# Fitting a nanobody to an AraC family regulator

How can a binder suit a surface where greasy side chains, charged groups and strand backbone lie close together? That is the problem posed by this target, an AraC family transcriptional regulator from Pseudomonadota.

Target sequence: MIPGGRCAVLRVVGNTDNLEPAALYLYRDWLPASGEEVRDFPLYCQRLAFLPEVPEHEAIAELFLPLK

Starting nanobody (VHH): QVQLVESGGGVVQPGRSLRLSCAASGSTSSIYSMGWYRQAPGKQRELVASIIIITGSTNYADSVKGRFTISRDNSKNTMYLQMNSLKPEDTAVYYCYANVPGIYDPNGNPDPAYWGQGTQVTVSS

Every structure here, and every gain, loss or neutral effect, is a computational estimate rather than a measurement. Numbering runs sequentially along each chain, without an antibody scheme. Mutations are always in the binder, and each design is built from and compared with the running best.

## 1. Pro101Val

Pro101, in the binder's CDR3 loop, rests against target Leu10, Tyr25, Leu26 and Trp30. What does valine do here?

Prediction: The design ranks far better and becomes the running best. Val101 trades target Tyr25 for Ala8 and keeps the other partners. A small branched side chain probably fits this hydrophobic patch between strand and helix more snugly.

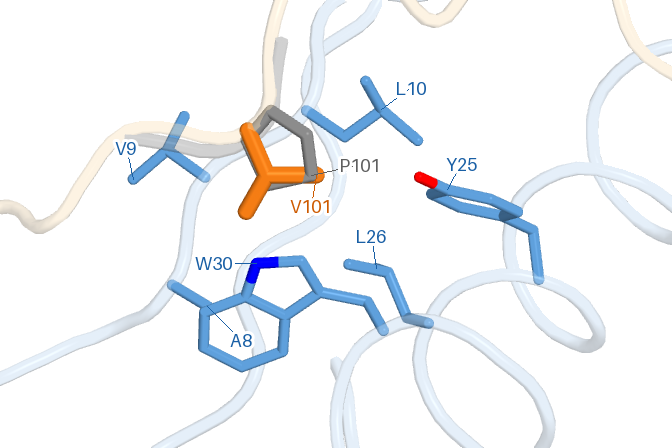
Pro101Val, with the old side chain gray, the new one orange, and target residues including Ala8, Leu10 and Trp30 blue. In every panel, a dashed line is a polar contact in that particular model; a bond that most other predictions lack is treated as absent in the text.

## 2. Tyr32Met

Tyr32 in CDR1 touches target Leu10, Ala22 and Tyr25 and hydrogen-bonds to the Ala22 backbone. Can methionine substitute?

Prediction: It ranks worse. Met32 still reaches Leu10 and Tyr25 but loses Ala22, plausibly because it lacks tyrosine's rigid ring and hydroxyl.

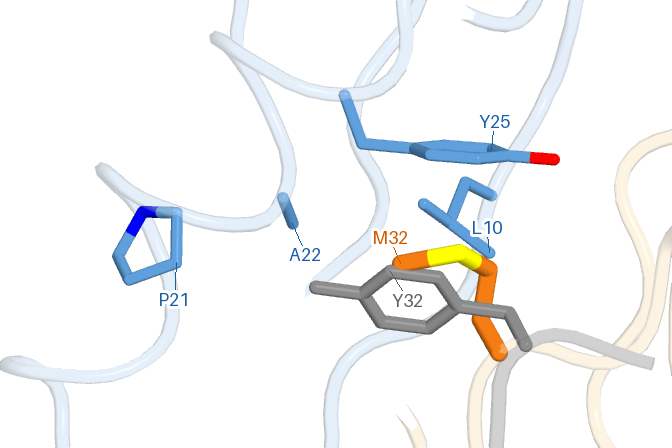
Tyr32Met beside target Leu10, Ala22 and Tyr25.

## 3. Ile103Glu

Ile103 in CDR3 lies against target Ala8 and Trp30. How does a negative charge fare?

Prediction: The mutation is predicted to be damaging. Glu103 forms a salt bridge with target Arg6, which apparently fails to repay the lost hydrophobic packing.

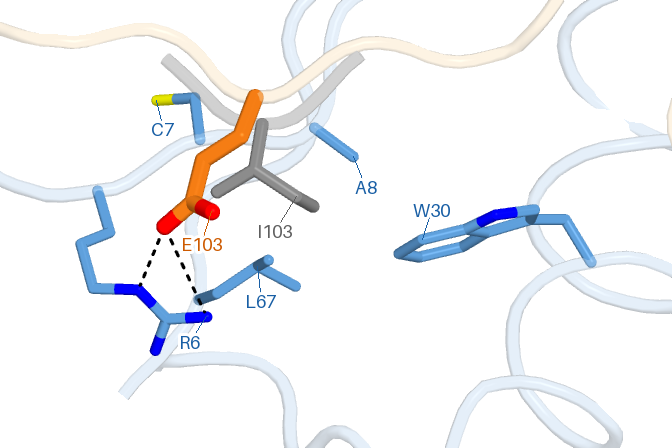
Ile103Glu near target Arg6, Ala8 and Trp30.

## 4. Asn99Lys

Asn99 in CDR3 contacts target Arg11. What happens with lysine?

Prediction: This design ranks far worse. Lys99 puts a positive charge close to Arg11, so repulsion is a likely cause.

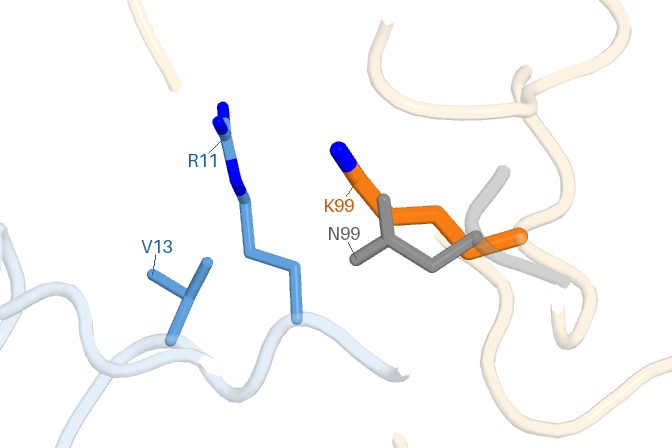
Asn99Lys with target Arg11 and Val13.

## 5. Tyr104His

Tyr104 in CDR3 touches target Val9, and its backbone hydrogen-bonds to that of target Cys7. Does a smaller ring matter?

Prediction: Histidine is tolerated, ranking about the same, and is not carried forward. Both interactions persist, suggesting that neither needs tyrosine.

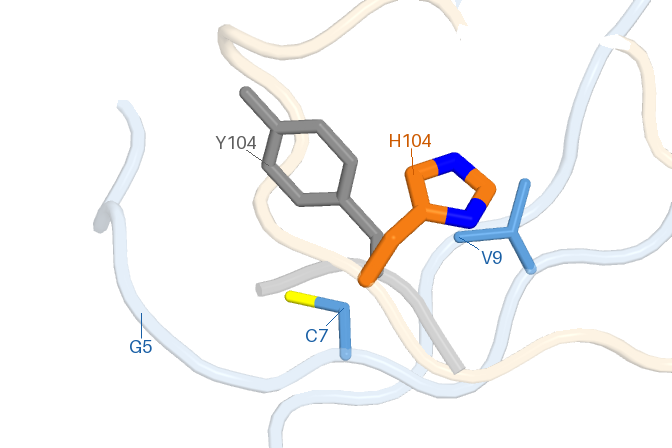
Tyr104His beside target Gly5, Cys7 and Val9.

## 6. Tyr104Phe

What if Tyr104, still against target Cys7 and Val9, loses only its hydroxyl?

Prediction: The ranking is essentially unchanged, and tyrosine stays. Phe104 makes the same contacts, so the hydroxyl seems dispensable.

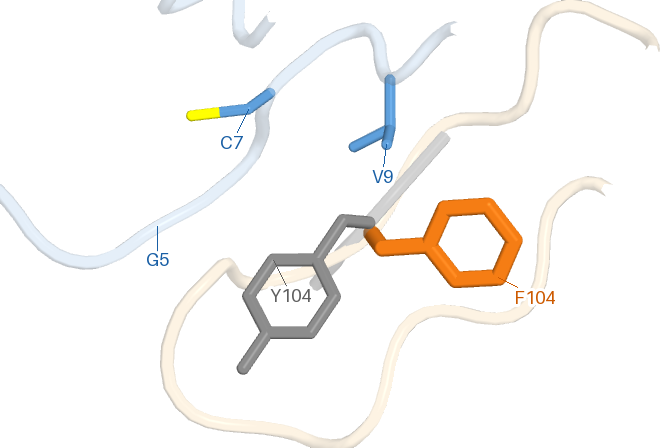
Tyr104Phe beside target Gly5, Cys7 and Val9.

## 7. Tyr32Phe, Asn99Gln and Val101Trp

Tyr32 bonds to target Ala22, Asn99 touches target Arg11, and Val101 sits among target Ala8, Leu10, Leu26 and Trp30. What follows from removing the hydroxyl and enlarging the other two residues?

Prediction: The combination ranks far worse. No reliable binding arrangement emerges, so contacts cannot explain the result. Tryptophan may be too bulky, but its effect is not isolated.

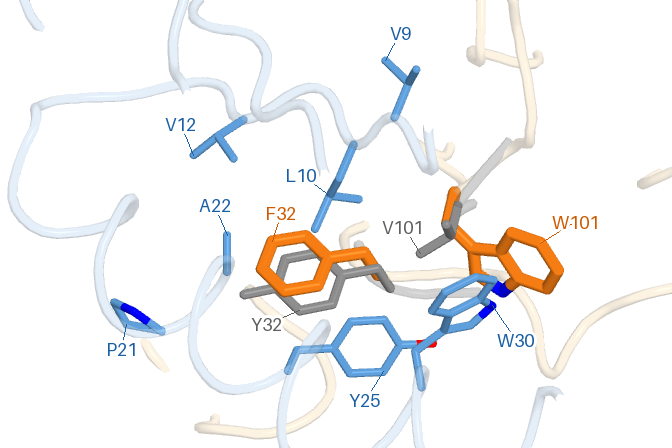
Val101Trp and Tyr32Phe with target Leu10, Ala22, Tyr25 and Trp30.

## 8. Ile103Asp

Can aspartate take the place of Ile103 against target Ala8 and Trp30?

Prediction: It is predicted to be severely damaging, and the binder's placement becomes uncertain. A short, charged side chain is presumably a poor partner for this nonpolar surface.

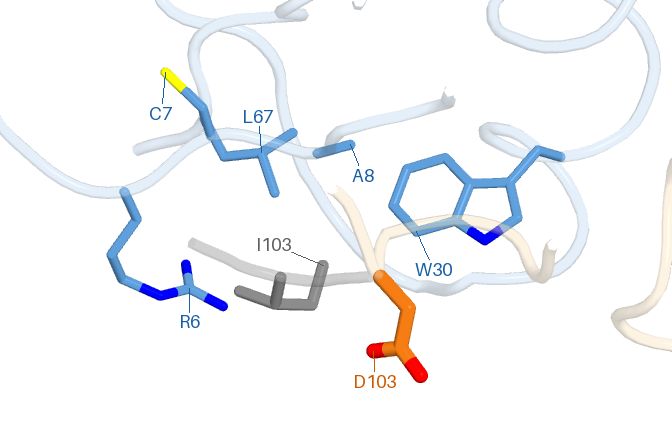
Ile103Asp, laid onto the earlier design's pose, near target Arg6, Ala8 and Trp30.

## 9. Val101Ile, Ile103Pro and Tyr104Ile

Val101 and Ile103 share target Ala8 and Trp30, while Tyr104 lies along target Cys7 and Val9. How do other nonpolar residues compare?

Prediction: Together they rank far worse. Ile101 exchanges target Ala8 and Leu26 for Tyr25, Pro103 touches only target Leu67, and Ile104 keeps its predecessor's contacts. Altered packing at 101 and 103 may be responsible, though the mutations cannot be separated.

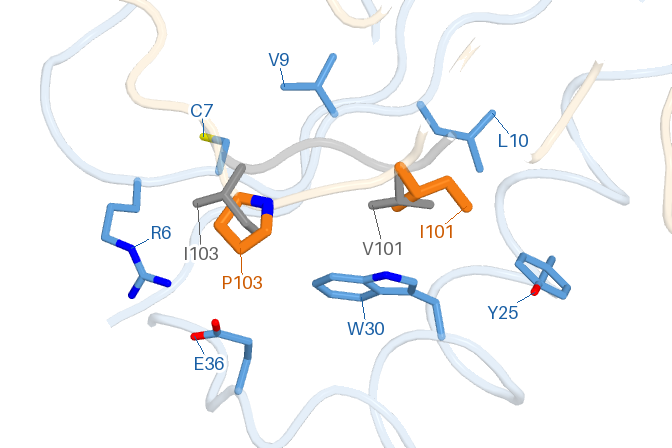
Val101Ile and Ile103Pro with target Leu10, Tyr25 and Trp30.

## 10. Gly102Val

Gly102 in CDR3 pairs with target Val9 through a backbone hydrogen bond. What does adding a side chain do?

Prediction: Valine ranks better and joins the running best. The bond remains, binder Tyr104 reaches target Phe64, and binder Asp111 forms a salt bridge with target Arg11. Compact, beta-branched valine may steady the loop in a strand-like shape.

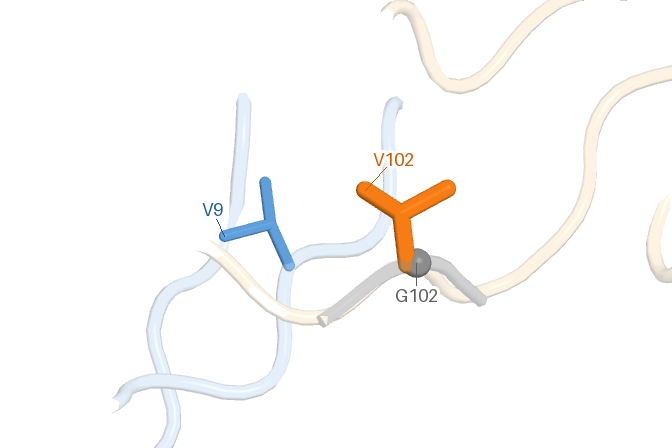
Gly102Val beside target Val9.

## 11. Tyr104Arg, Pro106Asn and Ala113Thr

In CDR3, Tyr104 contacts target Cys7, Val9 and Phe64, while Pro106 grazes target Gly5 and Ala113 grazes target Arg11. What comes of making all three more polar?

Prediction: The set is predicted to be advantageous and is carried forward. Arg104 keeps Cys7 and Val9, loses Phe64, and forms a salt bridge with target Glu62, despite lying near positive Arg11. Thr113 hydrogen-bonds to Arg11, and Asn106 has no lasting contact. The new polar interactions may help, but no single mutation can be credited.

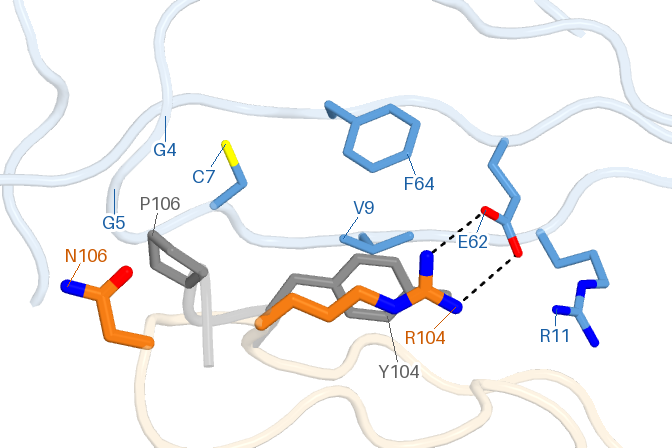
Tyr104Arg and Pro106Asn with target Gly5, Val9, Arg11 and Glu62.

## 12. Tyr32Arg

Tyr32 meets target Leu10 and Tyr25 and bonds to target Ala22. Can arginine, also a hydrogen-bond donor, do this job?

Prediction: The design ranks far worse. Like methionine, Arg32 keeps Leu10 and Tyr25 but loses Ala22. Placing charge in nonpolar surroundings probably adds to the cost.

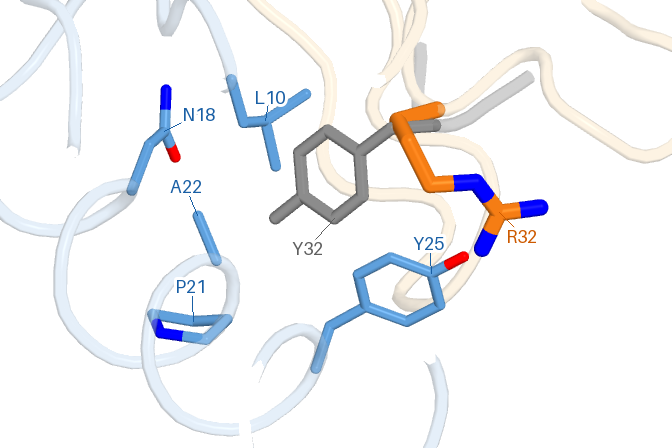
Tyr32Arg near target Leu10, Ala22 and Tyr25.

## 13. Tyr32Met, Tyr97Ser and Val100Leu

Tyr32 bonds to target Ala22; in CDR3, Tyr97 brushes target Val13, and Val100 brushes target Val9 and Leu10. How does methionine fare alongside mutations at these lighter contacts?

Prediction: The trio is strongly damaging in the model. Met32 preserves the packing without the hydrogen bond, Ser97 has no stable contact, and Leu100 stays peripheral. Binder Asn99 also loses a hydrogen bond to the target Arg11 backbone. The missing bonds may contribute, but blame cannot be apportioned.

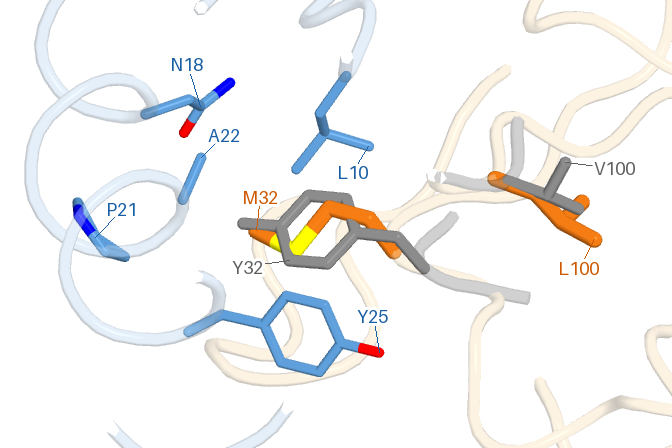
Tyr32Met and Val100Leu with target Leu10, Ala22 and Tyr25.

## 14. Val102Tyr

Val102 pairs with the backbone of target Val9. What does an aromatic side chain change?

Prediction: Tyrosine ranks far worse. It keeps the bond and adds packing against Val9, but binder Arg104 loses target Glu62 and binder Asp105 loses target Arg6. Its bulk may displace the neighbouring part of the loop.

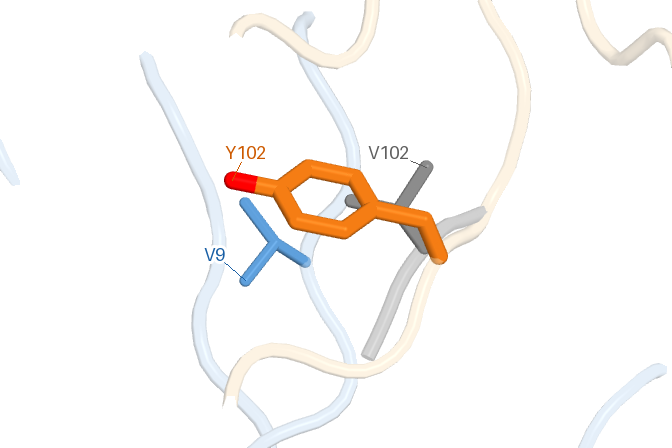
Val102Tyr beside target Val9.

## 15. Ile103Asn, Asp111Thr and Pro112Leu

Ile103 now lies against target Trp30 and Leu67. Further along CDR3, Asp111 forms a salt bridge with target Arg11, which Pro112 also touches. What if all three change?

Prediction: The result ranks far worse. Asn103 swaps its packing for a hydrogen bond to target Glu36, and Thr111 loses the salt bridge. These losses probably outweigh Leu112's contacts with target Val9, Arg11 and Glu62, although none is tested alone.

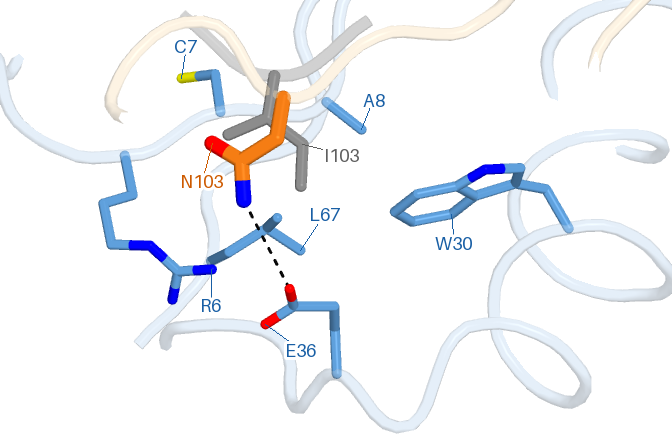
Ile103Asn with target Trp30, Glu36 and Leu67.

## 16. Val101Phe

Val101 nestles among target Ala8, Leu10, Leu26 and Trp30. How does a larger hydrophobic residue do?

Prediction: Phenylalanine is predicted to be highly damaging. It trades Ala8 for target Tyr25, while binder Tyr32 and Asn99 lose their hydrogen bonds to the target backbone. The ring may wedge the surfaces apart.

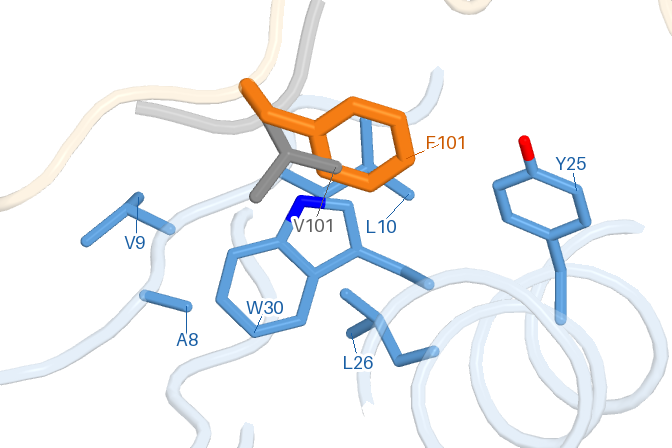
Val101Phe among target Ala8, Leu10, Tyr25, Leu26 and Trp30.

## 17. Arg104Val

Arg104 contacts target Cys7 and Val9, with its charge near both target Glu62 and Arg11. Does that charge matter?

Prediction: Valine is tolerated, with about the same rank, and the running best keeps arginine. Val104 retains the Cys7 backbone bond and Val9 packing. Losing attraction and repulsion together may roughly cancel out.

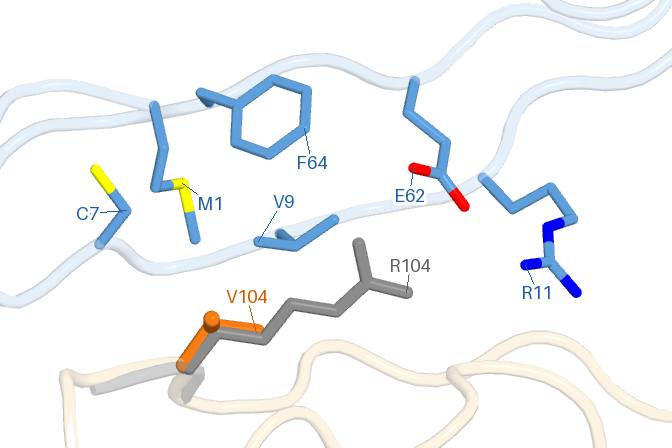
Arg104Val with target Cys7, Val9, Arg11 and Glu62.

## The overall best

Design 11 is the overall best, carrying Pro101Val, Gly102Val, Tyr104Arg, Pro106Asn and Ala113Thr. It ranks far better than the start, and its interface is predicted with confidence.

Final sequence: QVQLVESGGGVVQPGRSLRLSCAASGSTSSIYSMGWYRQAPGKQRELVASIIIITGSTNYADSVKGRFTISRDNSKNTMYLQMNSLKPEDTAVYYCYANVVVIRDNNGNPDPTYWGQGTQVTVSS

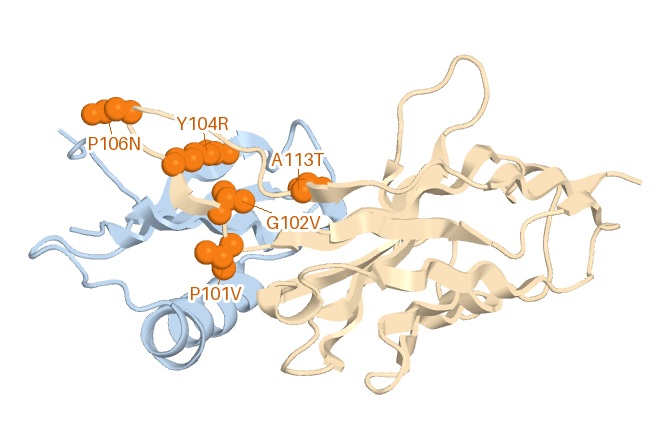
The final complex, with the target pale blue, the binder pale orange, and side chains that differ from the start as orange spheres.

## What this target wants

The predictions favor a CDR3 whose backbone at 102 and 104 pairs with target Val9 and Cys7, while closely fitting nonpolar side chains cover the patch around target Trp30. Among the residues tried, that means valine at binder positions 101 and 102 and isoleucine at 103. In CDR1 they favor Tyr32, which combines packing with a hydrogen bond to target Ala22.

Binder position 104 is permissive, probably because its backbone does much of the work. Around target Arg11, the favored design offers neutral polar or acidic partners: Asn99, Asp111 and Thr113.

The predictions argue against aromatic bulk at binder positions 101 and 102, acidic residues at 103, and positive charge at 32 or 99. A new salt bridge seems a poor exchange for hydrophobic packing at the centre of this site.